# Shaping a nanobody against a bacterial cysteine hydrolase family protein

The surface this nanobody covers on its target, a bacterial cysteine hydrolase family protein, is built mostly from loops. Prolines and phenylalanines offer nonpolar patches, interspersed with charged side chains and exposed backbone.

Target sequence: MTLRAIGIDTALIIIDLQQGTAKNPFIHPIGGVIENASKLVTVFRRHQFPVVFISFRPNARPSRNDSIKTGAQEAPVDFLSPLPALHPAPGDILIEKTTWSAFAGTELDPILKERGITRLVLAGVATSIGVESSARAAYDLGYGLVVVSDAITDLRRETHDNSLERVFPIIAEIGLTVDVIGAFED

Starting nanobody: QVQLQESGGGLVQPGGSLRLSCAASGLTFSEFSVSWYRQAPGKERELVATTDAGDTSIQYADSVKGRFTISRDNAKNTVSLQMNSLKPEDTAVYYCNLERFEGYQYSFYWGQGTQVTVSS

Co-folded model of the target and the binder:
Amino acid sequence: MTLRAIGIDTALIIIDLQQGTAKNPFIHPIGGVIENASKLVTVFRRHQFPVVFISFRPNARPSRNDSIKTGAQEAPVDFLSPLPALHPAPGDILIEKTTWSAFAGTELDPILKERGITRLVLAGVATSIGVESSARAAYDLGYGLVVVSDAITDLRRETHDNSLERVFPIIAEIGLTVDVIGAFED
Amino acid sequence: QVQLQESGGGLVQPGGSLRLSCAASGLTFSEFSVSWYRQAPGKERELVATTDAGDTSIQYADSVKGRFTISRDNAKNTVSLQMNSLKPEDTAVYYCNLERFEGYQYSFYWGQGTQVTVSS
């Protein structure tokens, strides 16, 4: 599918591609997802469009219910570190979240609104969790969305496919990394 | 109750060797990724070596590659760190860390640490 042209109203949102999560047993080789995310970072930065890195801090919320396991201690400090292969830079936006959505309890929405952003390109992990939760929240907030189907992955095939086949088509355009790169105005 | 106990630290001369061990109880050890961290006086705790739950992916900090070897024995609920060609810069408290991600939730456990001192 040919994507609408990507312009100054668009930001790249990289969800939870960080040291601590990159080692999880994803259904796709994570190296390929990281490589595609890196290509997206490069093209957005070249055009001086915003690049946002979202990092997840586990176990940061107070007790909410019984789902928090007994004996869960503090994550190692390097758990939240951005992946070097994504080449984070001083001008990039860094957002830390403590739950699924990149918007929940964070400054992401006001930061994007101040910059005139109305459309988001989403990549990262996990497809049915952080990516989907953020996509649904962004949709509710009025953002246009592009989900990059070869720059997302999940731990389970069924949940990944459900998000990609049943949820995202209702709320977003879906494209490959090459489609996004090809949609830039030059 | 989950318990981790490191052992095998001590005083050794430069160029010497030590083998650290971390014994775990109260958990299904094979479900965890296992890492060794170290912390020198006045410095932040840093990653030394890690092996995943399937024992198929092993990573080392650049400063220890070729000198340190991580291995695990799931039948004994232990992980080991063989440290060769030790340098004064390796002086630190060494900690084992267990990590599991299941049901979209993280569990982390830390041992109490074992001192390694490399001095002439």

Every structure and binding outcome here comes from prediction, and nothing has been measured. Numbering runs sequentially along each chain and follows no antibody scheme.

At the start, the binder relies mainly on CDR3, its third binding loop. Its Y106 and F108 lie against target P58 and F79, while framework residues Y37 and W110 meet target P76. Each mutant is made from, and compared with, the best design so far, called the working design.

## 1. S107Y

The predicted effect of S107Y is strongly unfavorable for binding. In CDR3, S107 only grazes target A72, and with tyrosine there the binder cannot be placed reliably. A large ring may not fit, so sparse contact need not mean spare room. The starting sequence remains the working design.

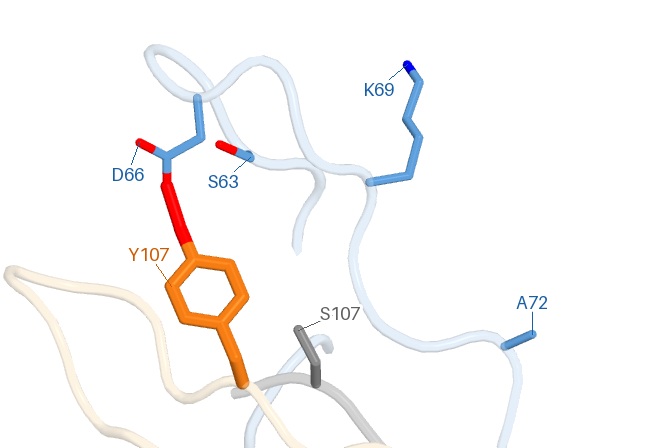
S107Y beside target S63, D66, K69 and A72, with the old side chain gray, the new one orange and target residues blue. In every panel, a dashed line is a polar contact in that particular model; some don't hold up in repeat predictions, and the text doesn't count them.

## 2. Y109W

For this binder, Y109W is predicted to be roughly binding-neutral. The CDR3 tyrosine rests on target G71, whereas tryptophan merely brushes target Q73. The larger ring apparently finds no useful extra surface, and it is not kept.

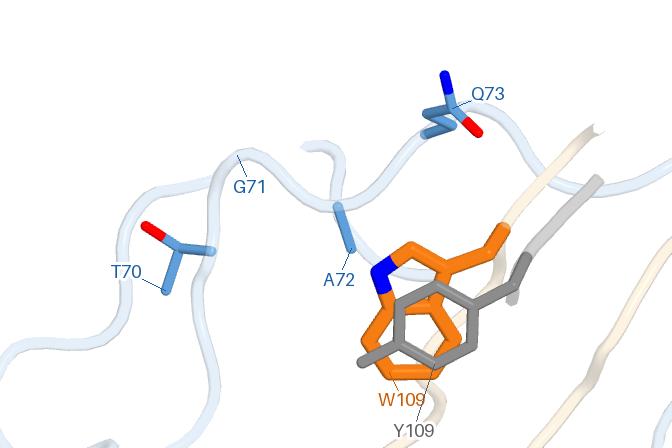
Y109W beside target T70, G71, A72 and Q73.

## 3. E99Q

Following E99Q, the target is expected to be bound better than by the working design. In CDR3, E99 forms a salt bridge with target K23. Glutamine instead lies against that lysine and hydrogen-bonds to target N24 and the backbone of target G20.

The binder also shifts. Its S33, Y37 and T50 gain contacts with target K23, while F101 leaves target N24 and Y104 leaves target D154 and L155. An amide can donate hydrogen bonds as well as accept them, which may suit this site better than a carboxylate. E99Q enters the working design.

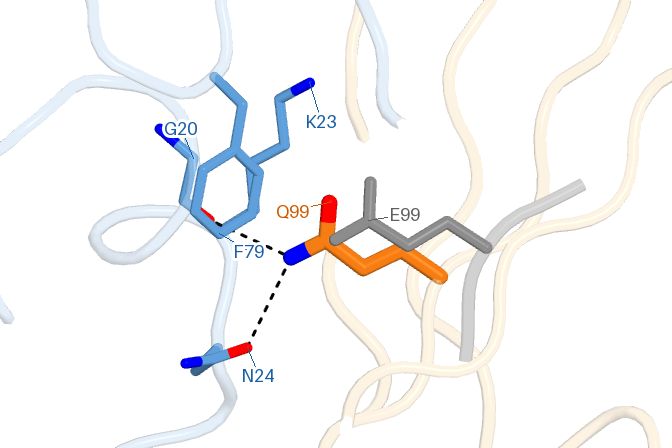
E99Q among target G20, K23, N24 and F79.

## 4. S35G/F101Y/F108I/Y109F

Here S35G/F101Y/F108I/Y109F is examined. Predicted binding is greatly diminished, and no dependable complex emerges. In the working design, F108 spreads across target P58, E74, A75, P76 and F79, and F101 meets target I129 and L155. Binder S35 and Y109 make more limited contact. Losing the broad F108 ring is a plausible cost, but the mutations cannot be separated. None is kept.

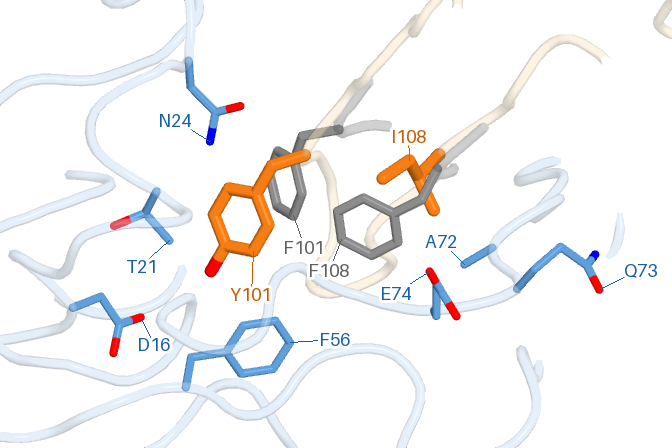
F108I and F101Y, with target residues including N24, F56, Q73 and E74.

## 5. S33T/E102G/S107I/Y109A

S33T/E102G/S107I/Y109A likely disfavors complex formation, by a large computed margin. Beforehand, binder S33 and S107 hydrogen-bond to the target backbone at K23 and G71 respectively. Binder Y109 also rests on G71, and E102 skims target I68.

The mutant has no trustworthy placement and is dropped. Isoleucine, like tyrosine earlier, puts bulk at position 107, which hints at a preference for a small residue.

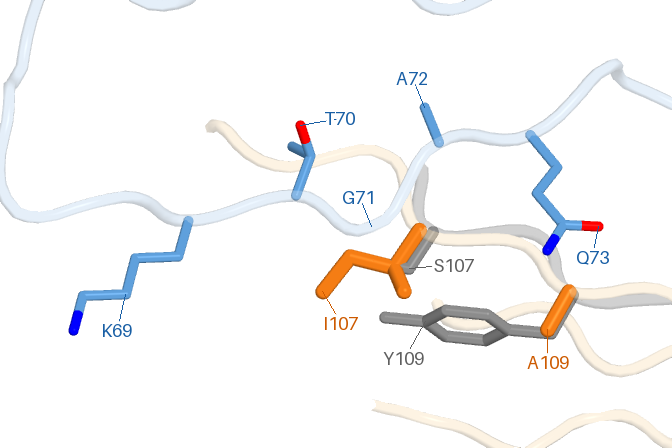
S107I and Y109A, overlaid on the earlier design's pose beside target K69 through Q73.

## 6. T50G/G103S/Y104T/F108K

The modelled effect of T50G/G103S/Y104T/F108K is strongly unfavorable for binding. Binder T50 ordinarily touches target K23, and G103 makes little contact. Binder Y104 sits against target F56, T99, W100 and I129 and hydrogen-bonds to target K97.

The mutant's binding position is unresolved. Removing aromatic rings and bringing a charge to the largely nonpolar patch under F108 could both contribute. The working design stands.

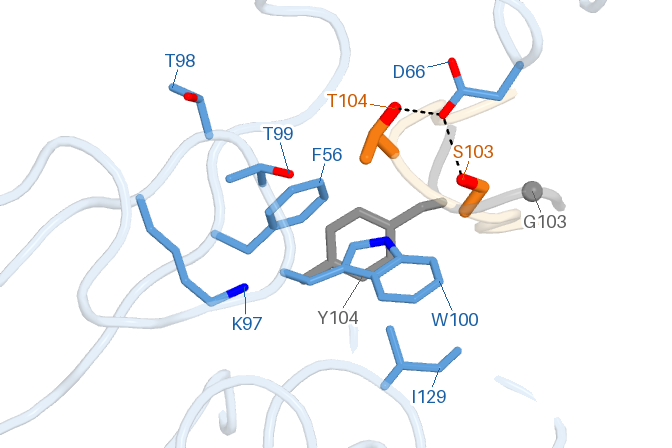
Y104T and G103S, with target residues including F56, K97, W100 and I129.

## 7. T50W

For this binder, T50W is computed to be about binding-neutral. Tryptophan at this CDR2 position keeps the contact with target K23 and extends to target A22. Binder S35 gains a hydrogen bond to the same lysine, but Q99 loses its bond to target N24. These changes may offset each other, and threonine stays.

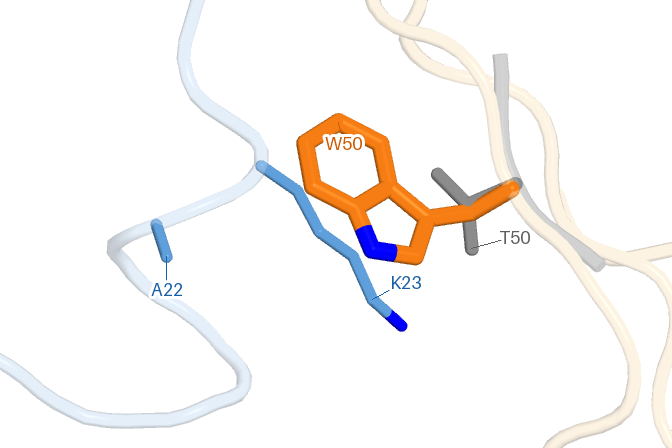
T50W next to target A22 and K23.

## 8. S33A/A53V/G54L/S57Y

Following S33A/A53V/G54L/S57Y, the target is predicted to be bound better than by the working design. In CDR2, S57 has no lasting contact, whereas Y57 lies on a target helix at I30, G31 and I34. Binder L54 settles onto target P25, which glycine hardly reaches. Binder V53 keeps contact with that proline and adds a main-chain hydrogen bond with the backbone of target K23. In CDR1, A33 trades serine's hydrogen bond for packing against K23.

Elsewhere, binder S35 and D52 engage target K23, and Q59 bonds to target Q19. Binder Y37 and Q99 lose their K23 contacts, and Q99 its bond to target N24. Broader nonpolar coverage probably explains the gain, though no single mutation can be credited. All four join the working design.

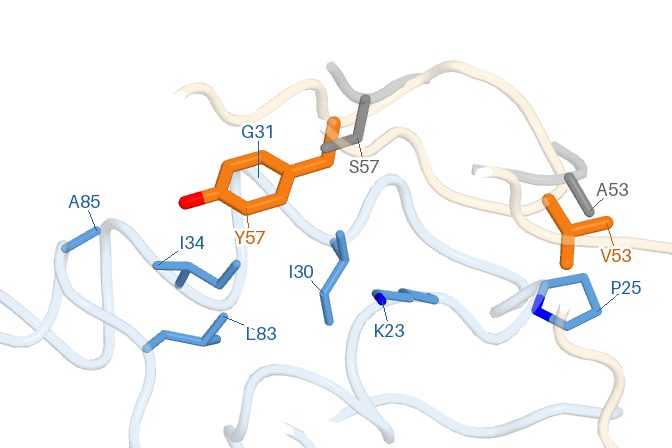
S57Y and A53V near target K23, P25, I30, G31 and I34, with the old binder overlaid on the new pose.

## 9. L54M/Y57N/N97P/Y106R

Here the mutant is L54M/Y57N/N97P/Y106R. Modelled binding is sharply diminished, with no convincing arrangement of the complex. The mutations replace the binder's L54 on target P25, its Y57 on the helix, and its Y106, which hydrogen-bonds to target N24 and nestles against target F56, P58 and F79. Arginine may suit that nonpolar setting poorly, and proline at the lightly contacting position 97 could distort the base of CDR3. The mutant is discarded.

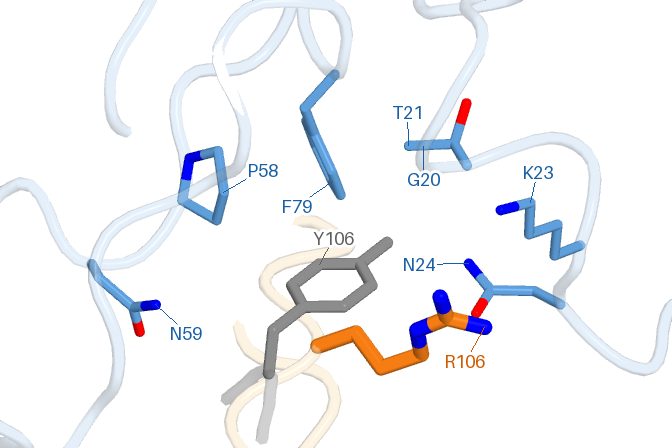
Y106R, with target residues including N24, P58, N59 and F79.

## 10. S35T/D52E/L54V/F101S

S35T/D52E/L54V/F101S likely disfavors complex formation, according to the prediction. Binder T35 and E52 still contact target K23, and V54 still meets target P25. Binder F101 lies against target N24 and L155, whereas serine only hydrogen-bonds to N24.

Binder Y37 and Y104 gain hydrogen bonds, but T50 leaves target K23, V53 loses its backbone bond, and Y57 leaves target I34. The new polar contacts seemingly fail to repay these losses. Nothing is carried forward.

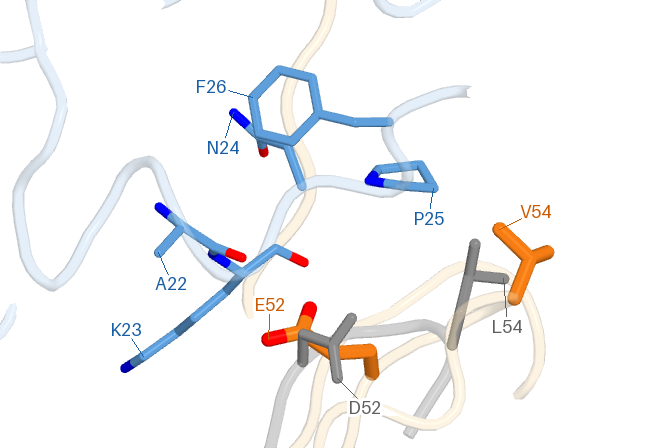
D52E and L54V beside target A22 through F26.

## 11. T56V/G103S/Y106T/F108I

The expected effect of T56V/G103S/Y106T/F108I is strongly unfavorable for binding. Binder positions 56 and 103 go from marginal contact to nothing persistent. Binder T106 retains target P58, N59 and F79 but loses N24 and F56, while I108 no longer reaches F79, despite gaining a backbone bond with target Q73. CDR2 also loses some contacts. The smaller side chains at 106 and 108 probably underfill the site, and the working design is unchanged.

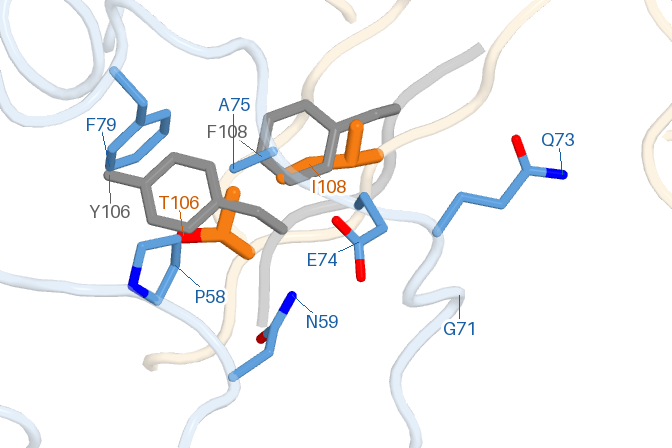
F108I and Y106T, with target residues including P58, N59, Q73 and F79.

## 12. F101L

For this binder, F101L is modelled as essentially binding-neutral. Leucine keeps the packing against target N24 and gives up target L155, suggesting that an aromatic ring is dispensable here. Phenylalanine is retained.

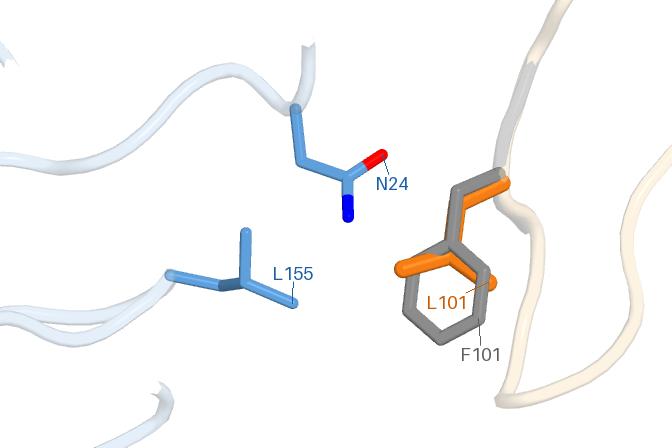
F101L with target N24 and L155.

## 13. G103D

Following G103D, the target is expected to be bound about as well as by the working design. The CDR3 glycine scarcely meets target S63, and aspartate finds no stable partner. The charge is presumably tolerated because it lies away from the target. Glycine stays.

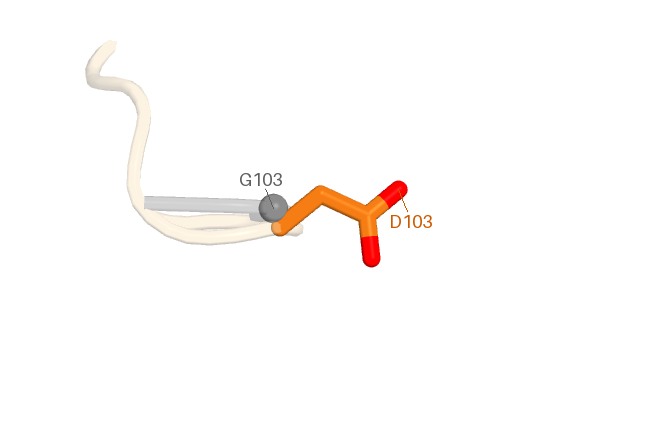
G103D, with no target residue near enough to be drawn.

## 14. Y57E/Y104F/Y106K/Y109F

Here Y57E/Y104F/Y106K/Y109F is examined. Computed binding is greatly diminished, and the binder's placement becomes uncertain. Binder Y104, on target W100 and I129, and Y109, just grazing target Q73, lose only hydroxyl groups. The likelier culprits are the charges replacing Y57 on the target helix and Y106 against target F56 and F79, although neither is tested alone. The mutant is set aside.

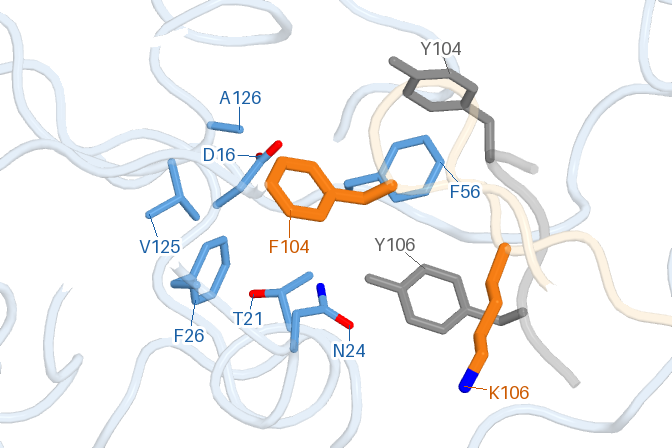
Y106K and Y104F, with target residues including D16, N24, F26 and F56.

## 15. L54F/Y57K/F101H/F108Y

L54F/Y57K/F101H/F108Y likely disfavors complex formation, and the predicted loss is large. Each original residue supplies packing: L54 on target P25, Y57 on the helix, F101 on target N24 and L155, and F108 on target Q73 through P76 and F79. Added bulk or polarity could disturb these fits, but without a reliable mutant structure the cause remains open. These mutations are not adopted.

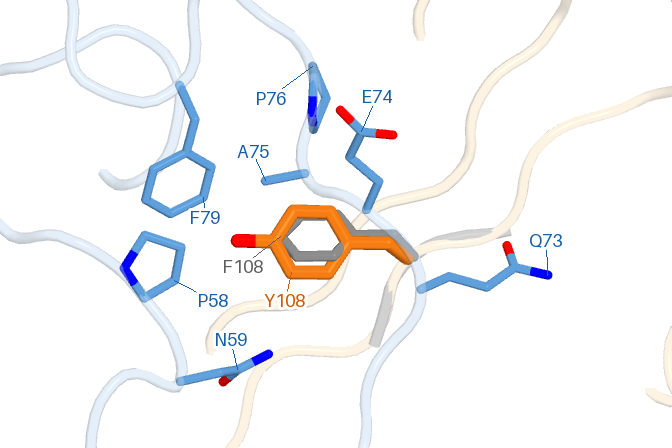
F108Y, overlaid on the earlier design's pose near target P58, Q73, P76 and F79.

## What this target wants from a binder

The best design overall is mutant 8, which carries S33A/A53V/G54L/S57Y/E99Q. Its complex is confidently modelled, and it is predicted to bind far better than the starting nanobody.

Final sequence: QVQLQESGGGLVQPGGSLRLSCAASGLTFSEFAVSWYRQAPGKERELVATTDVLDTYIQYADSVKGRFTISRDNAKNTVSLQMNSLKPEDTAVYYCNLQRFEGYQYSFYWGQGTQVTVSS

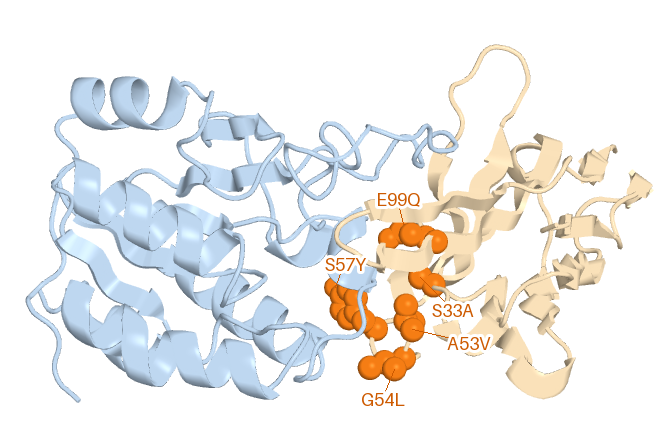
The final complex, with the target pale blue, the binder pale orange and side chains that differ from the start as orange spheres.

The predictions favor an aromatic CDR3 core: Y106 against target N24, F56, P58 and F79, F108 along the target loop around P76, and Y104 on target W100 and I129. Framework Y37 and W110 flank this core, and neutral glutamine is preferred to glutamate at binder position 99. As a group, together with A33, the predictions also favor nonpolar V53 and L54 over target P25 and tyrosine at 57 on the target helix.

Binder positions 50, 101, 103 and 109 each tolerate a single substitution without predicted gain. The clearest thing to avoid is a bulky ring at 107. Shrinking or charging 57, 106 or 108 also looks unfavorable, though that evidence comes only from combined mutations.